The starting design was an 80-residue minibinder that laid two helices across the strands and adjoining loops of a Cupin 2 conserved barrel domain protein from Oceanithermus. All structures and binding effects were computed, not measured.

Target sequence: MKRKDLEGSPHGELFPGARAAAFGGRQTMLNHVVLDHGVTVPEHSHPEEQITYVLSGRLAFQIEDEVCEVAAGEAVWIPGGATHAVRALEPSVVLDVFSPVRPDLLERFGG

Starting design: GKEELLKEERRALERSRFLLEKFEEKDKNPPRKAEIADFLYDLVKRSAKRAREAGEEEEDEIAEELDRIARVLQRYVEEN

The two are predicted to dock like this:
């Protein structure tokens, strides 16, 4: 059994104003991300499929040619390879689920 | 190379055009609309900057078009 107090783990800087701690299995992983109000993660993409679940707060997601707001209790799907950007419209905490795992995030935040 | 960078900037322009179109179709809800406009404005301005960094005529033309889209979004930020 592999267990981690993800919320209580030290968080490293993912992006200025955003901090992360990660937990990975073989095929899937979580990245627990805390974002300050107004933080914008600019357009990027990765091959790994992503689902983001909002634990608290409210964010705007741009995914390809669409934009939506996602609030606490809601989730959004980002297909693998899709260009996306995010802004925290208030202080926010999210869980990013990836499949397959992202080795770069696990190396940086998985400890 | 150069052709792949131009393809990326053309895709960014088309994406920005569609985002503006969808944004303008949304119901008129001023407080939230201004926040989304500011977010999209920032993304479009970043795309324009990337296009200009290529330093070529067609990319500069793409950046000018992106700046026009950004000015439309800016009006929503300022009016709301």
């Amino acid at each position: 059994m592999k267990r981690k107090d993800l919320e209580g783990s030290p968080h490293g800087e993912l992006f200025p104003g955003a901090r992360a701690a990660a937990f990975g299995g073989r095929q899937t992983m979580l990245n627990h991300v805390v974002l300050d109000h107004g933080v914008t993660v600019p357009e990027h993409s990765h091959p790994e499929e992503q689902i983001t679940y909002v634990l608290s707060g409210r964010l705007a997601f741009q995914i390809e040619d669409e934009v939506c707001e996602v609030a606490a209790g809601e989730a959004v799907w980002i297909p693998g390879g899709a260009t996306h950007a995010v802004r925290a419209l208030e202080p926010s905490v999210v869980l990013d689920v990836f499949s397959p795992v992202r080795p770069d995030l696990l190396e940086r935040f998985g400890g | 190379g150069k052709e792949e960078l131009l393809k990326e900037e053309r895709r960014a322009l088309e994406r920005s055009r569609f985002l503006l179109e969808k944004f303008e179709e949304k119901d008129k809800n001023p407080p939230r609309k201004a926040e989304i406009a500011d977010f999209l404005y920032d993304l479009v301005k970043r795309s324009a900057k990337r296009a200009r960094e290529a330093g070529e005529e067609e990319e500069d033309e793409i950046a000018e078009e992106l700046d026009r889209i950004a000015r439309v979004l800016q009006r929503y930020v300022e009016e709301n």

On the binder's second helix, Phe39 rested on a broad patch of target strands, with Ile36, Leu40 and Leu43 packed nearby. Binder Glu35 paired with target Arg58, and Asp38 and Asp42 with target Arg87. From the first helix, Arg15, Phe18 and Leu19 met an acidic region comprising target Glu43, Glu64, Asp65 and Glu66. Each candidate was made from, and compared with, the best design so far, called the baseline.

## Candidate 1: L43V and R46I

With L43V and R46I, the binder was expected to bind about as tightly as before. The shorter Val43 left target Gln62 and Ala85 for Glu43, while Ile46 still touched target Pro42. Binder Arg50 traded its salt bridge with Glu43 for a hydrogen bond to that residue's backbone. Neither change was kept.

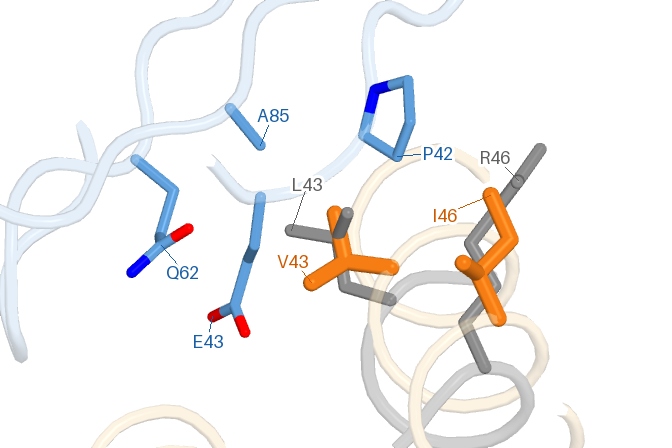
L43V and R46I beside target Pro42, Glu43, Gln62 and Ala85, with old side chains gray, new ones orange and target residues blue. Throughout, dashed lines are the polar contacts of just the one model drawn; the text follows the consensus of the predictions, so the two can differ.

## Candidate 2: F39P

Swapping in F39P gave a far weaker predicted binder. Phe39 had covered target Thr40, Ala60, Gln62, Val67, Ala85, Val86 and Arg87, whereas the candidate could not be placed reliably. Proline removed the large ring and may also have distorted the helix. Phe39 stayed.

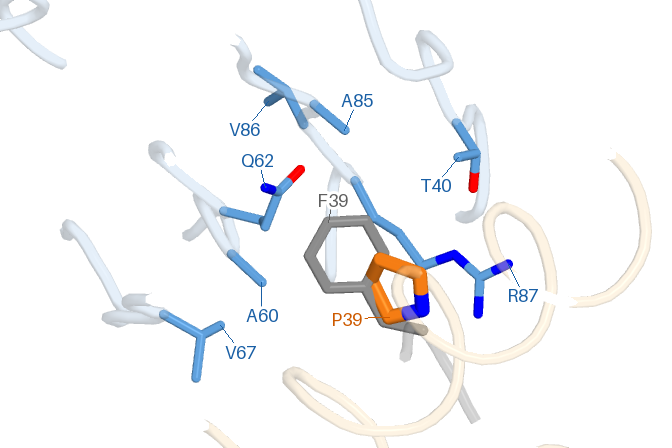
F39P laid onto the baseline pose, near target Thr40, Ala60, Val67 and Ala85.

## Candidate 3: R15T

Incorporating R15T was predicted to reduce affinity sharply. Arg15 had formed a salt bridge with target Glu43 and leaned on Glu64 and Thr83. With threonine, no dependable binding mode emerged, plausibly because it offered neither the charge nor the reach. The baseline stood.

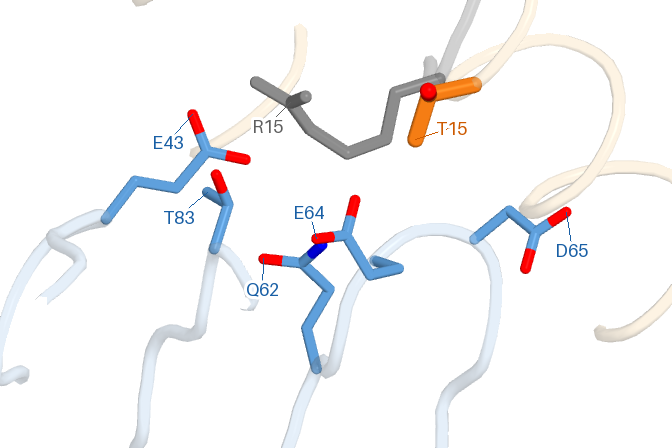
R15T near target Glu43, Glu64 and Thr83.

## Candidate 4: F39L

Under F39L, modelled affinity fell steeply, and the binder's placement became uncertain. Leucine is hydrophobic and suits helices, so the loss suggested that the patch around target Ala60, Val67 and Ala85 needed the size or flat face of phenylalanine. The change was dropped.

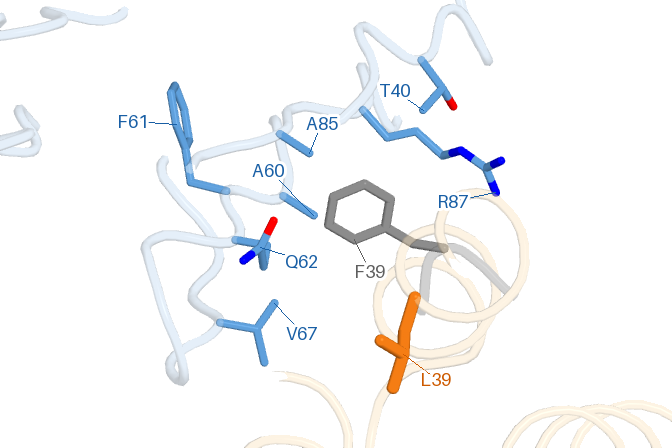
F39L laid onto the baseline pose, near target Ala60, Gln62, Val67 and Ala85.

## Candidate 5: R46Y

Carrying R46Y, the binder was predicted to bind far worse than the baseline. Arg46 had rested against target Pro42, but tyrosine yielded no convincing complex. Since isoleucine had been tolerated here alongside L43V, a poor fit of the rigid ring seemed a likelier cause than lost charge. Arg46 was retained.

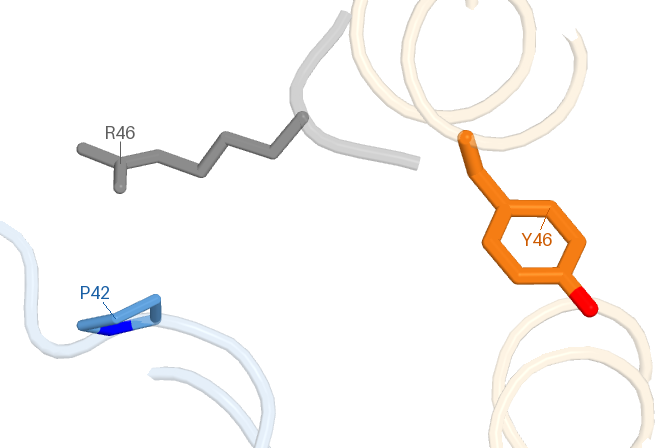
R46Y laid onto the baseline pose, beside target Pro42.

## Candidate 6: F18K

Comparing F18K with the baseline gave the predicted advantage to the candidate. Both side chains lay against target Asp65, and lysine added no salt bridge, though its positive charge probably suited this acidic loop better than a nonpolar ring. Elsewhere, binder Glu35 came near the like-charged target Glu69. F18K entered the baseline.

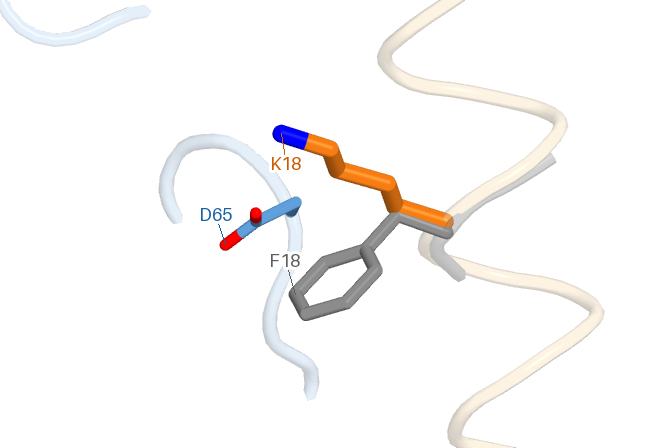
F18K beside target Asp65.

## Candidate 7: L19G

With L19G, the binder was expected to bind much less tightly. Leu19 had fitted against target Gln62, Asp65 and Glu66, whereas glycine only grazed Asp65 and Val67. Binder Arg46 also lost contact with target Pro42. Removing the side chain likely left a gap and may have loosened the first helix. Leu19 stayed.

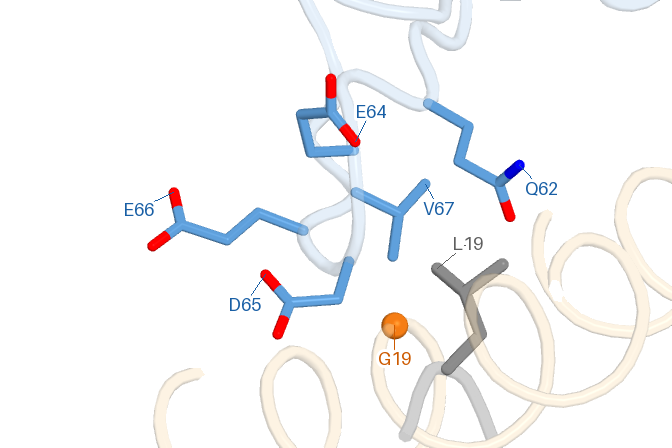
L19G near target Gln62, Asp65, Glu66 and Val67.

## Candidate 8: R50D

Swapping in R50D left predicted binding much like the baseline's. Arg50, on the second helix, had paired with target Glu43, while aspartate made no lasting contact. That salt bridge apparently contributed little, as even charge reversal was tolerated. The change was not adopted.

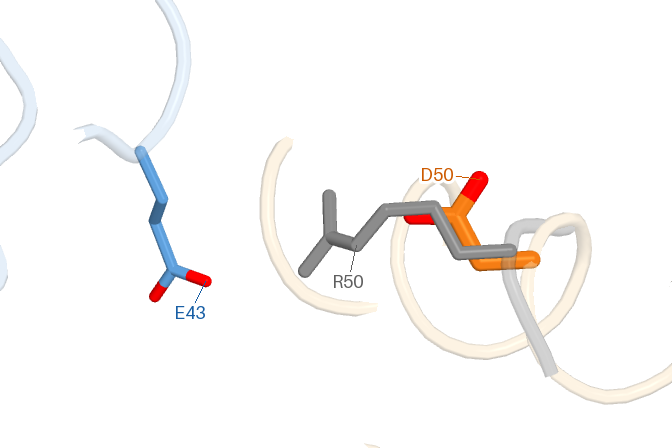
R50D near target Glu43.

## Candidate 9: L43R

Incorporating L43R greatly reduced computed affinity. Leu43 had sat against target Gln62 and Ala85, and the arginine candidate found no reliable position on the target. Given the earlier tolerance of valine, this site seemed to accept compact nonpolar side chains but not a long, charged one. The baseline was unchanged.

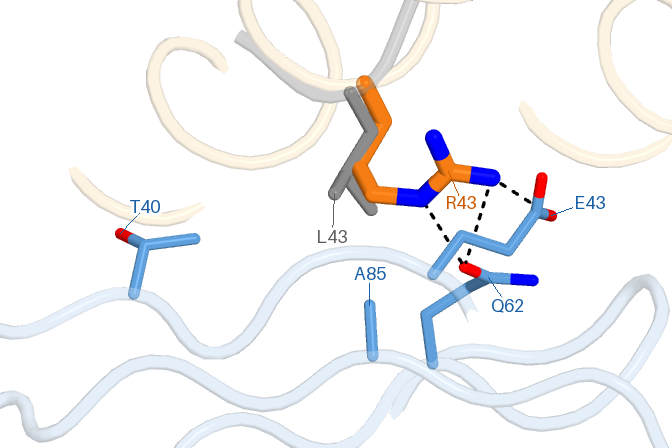
L43R near target Thr40, Glu43, Gln62 and Ala85.

## Candidate 10: L19H

Under L19H, predicted affinity dropped sharply. Histidine kept leucine's neighbours, reached target Val67, and hydrogen-bonded to target Gln62 and the Asp65 backbone. However, binder Leu40 lost contact with Val67, and a salt bridge to Asp65 passed from binder Lys22 to Lys18. The new polar bonds apparently could not replace leucine's nonpolar fit, and the change was discarded.

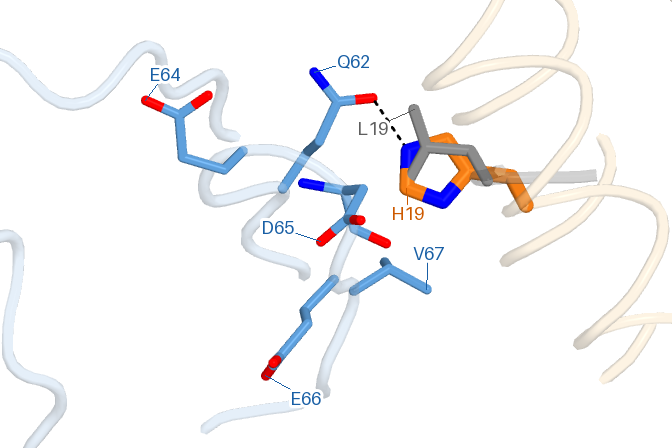
L19H near target Gln62, Asp65, Glu66 and Val67.

## Candidate 11: R15L and K18R

Carrying R15L and K18R, the binder was modelled to bind worse than the baseline. Leu15 still touched target Glu64, Asp65 and Thr83 but could not pair with Glu43. Arg18 stayed against Asp65, and binder Lys22 gained a salt bridge to target Glu66. The lost Glu43 pairing was a plausible cause, although neither change was tested alone. Both were dropped.

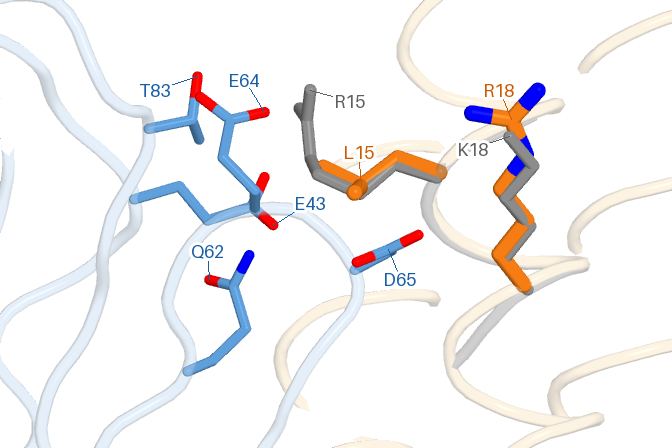
R15L and K18R near target Glu43, Glu64, Asp65 and Thr83.

## Candidate 12: R10K and R32T

Against R10K with R32T, the baseline held a large predicted advantage and was kept. The candidate had no trustworthy binding mode. Binder Arg10 had made no persistent target contact, while Arg32 had paired with target Glu69 close to the like-charged Arg58. This comparison could not assign the loss to either change.

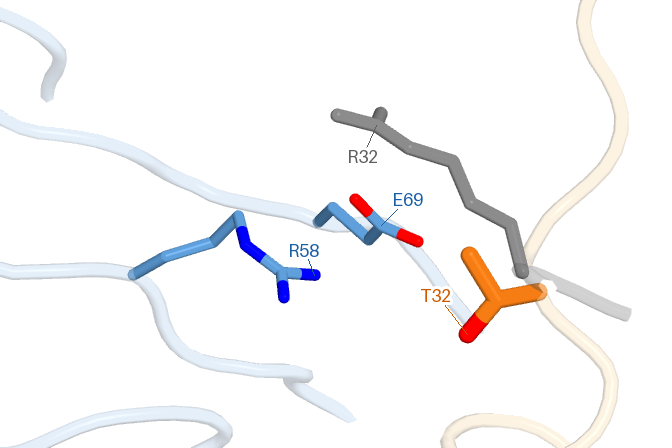
R32T laid onto the baseline pose, near target Arg58 and Glu69.

## Candidate 13: P31K

With P31K, the binder was expected to bind much more tightly. Neither residue, at the start of the second helix, held a steady contact with the target. Salt bridges appeared elsewhere, from binder Lys22 to target Glu66 and from binder Lys28 to target Glu69. Replacing proline may have let the preceding loop settle nearer these acidic residues. P31K was carried forward.

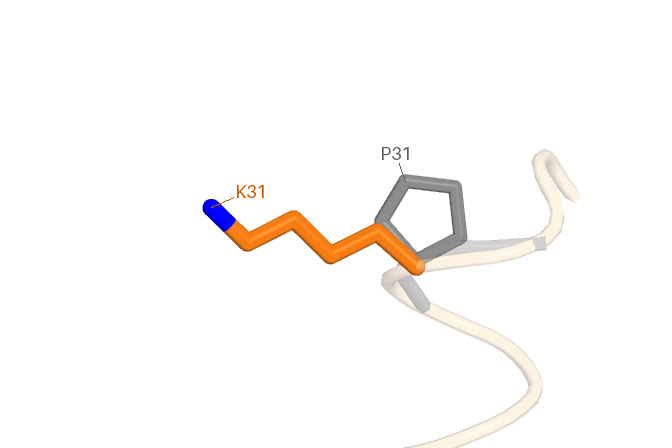
P31K, with no target residue close enough to be drawn.

## Candidate 14: R32T

Swapping in R32T alone left predicted binding about level with the baseline. Threonine only brushed target Arg58 and Glu69, and binder Lys28 and Ile36 also lost their contacts with Glu69. Relief of repulsion from Arg58 may have offset the lost salt bridges. This pointed to R10K or the combination in candidate 12, though the baseline had since gained P31K. Arg32 remained.

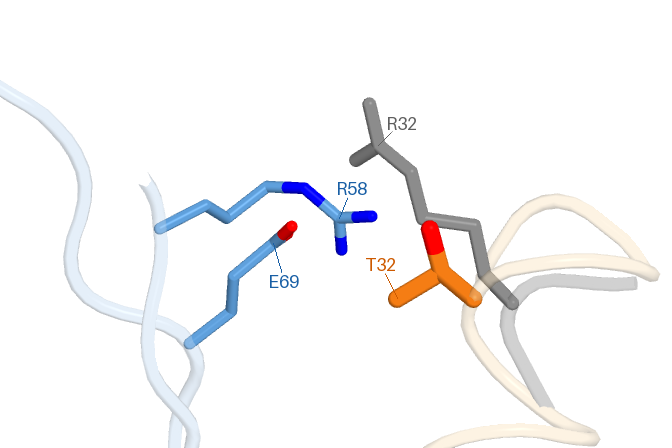
R32T near target Arg58 and Glu69.

## Candidate 15: E9M and S47N

Incorporating E9M and S47N boosted predicted affinity. On the second helix, Ser47 had scarcely reached target Glu43, whereas the longer asparagine hydrogen-bonded to it. Position 9, on the first helix, had no lasting target contact before or after. The new bond offered an explanation, but an indirect effect of Met9 could not be excluded. Both changes joined the baseline.

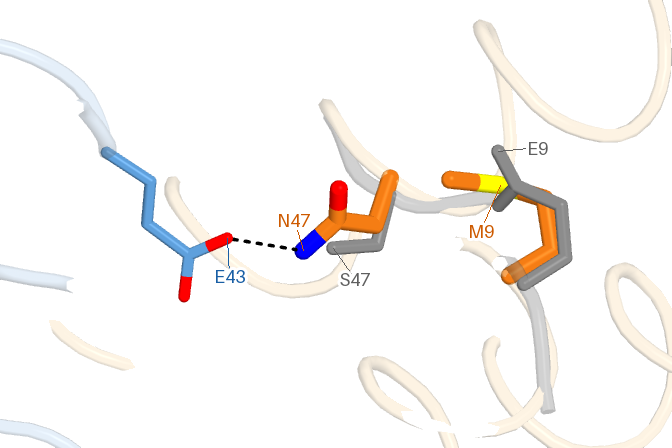
The S47N and E9M candidate near target Glu43.

## Candidate 16: L19Y

Under L19Y, computed affinity fell far below the baseline's. Tyrosine hydrogen-bonded to target Gln62 and the Glu64 backbone but gave up leucine's contact with Glu66. Binder Lys26 lost its bond to the target Val67 backbone, and Ile36 left target Glu69, despite new contacts from binder Lys18 and Arg32. As with histidine, a polar ring seemed to disturb the surrounding fit. Leu19 was kept.

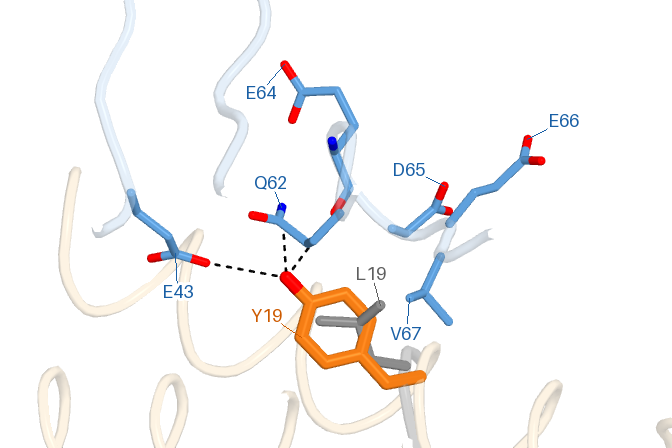
L19Y near target Gln62, Glu64, Asp65, Glu66 and Val67.

## Final design and target preferences

The best design was candidate 15, which combined E9M, F18K, P31K and S47N. It had a confidently modelled interface and was predicted to bind far better than the start.

Final design: GKEELLKEMRRALERSRKLLEKFEEKDKNPKRKAEIADFLYDLVKRNAKRAREAGEEEEDEIAEELDRIARVLQRYVEEN

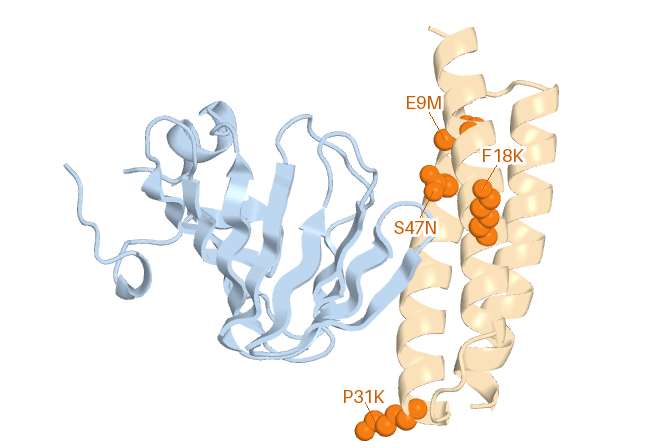
The final complex, with the target pale blue, the binder pale orange and the side chains changed by E9M, F18K, P31K and S47N as orange spheres.

The predictions favored an interface carried by binder Phe39, Leu19, Leu43 and Arg15. This meant a broad aromatic ring on the strand patch at 39, leucine against target Gln62, Asp65 and Glu66 at 19, a compact nonpolar side chain at 43, and a long positive one reaching target Glu43 from 15. Around this core, they favored lysine at 18, lysine over proline at 31, and Asn47 together with Met9. The salt bridges of binder Arg32 and Arg50 appeared dispensable.

They disfavored proline or leucine at 39, glycine or polar rings at 19, threonine at 15, arginine at 43 and tyrosine at 46, as well as the pairs R15L with K18R and R10K with R32T. Overall, predicted binding was best when the nonpolar core stayed intact and positive or hydrogen-bonding side chains met the target's acidic rim.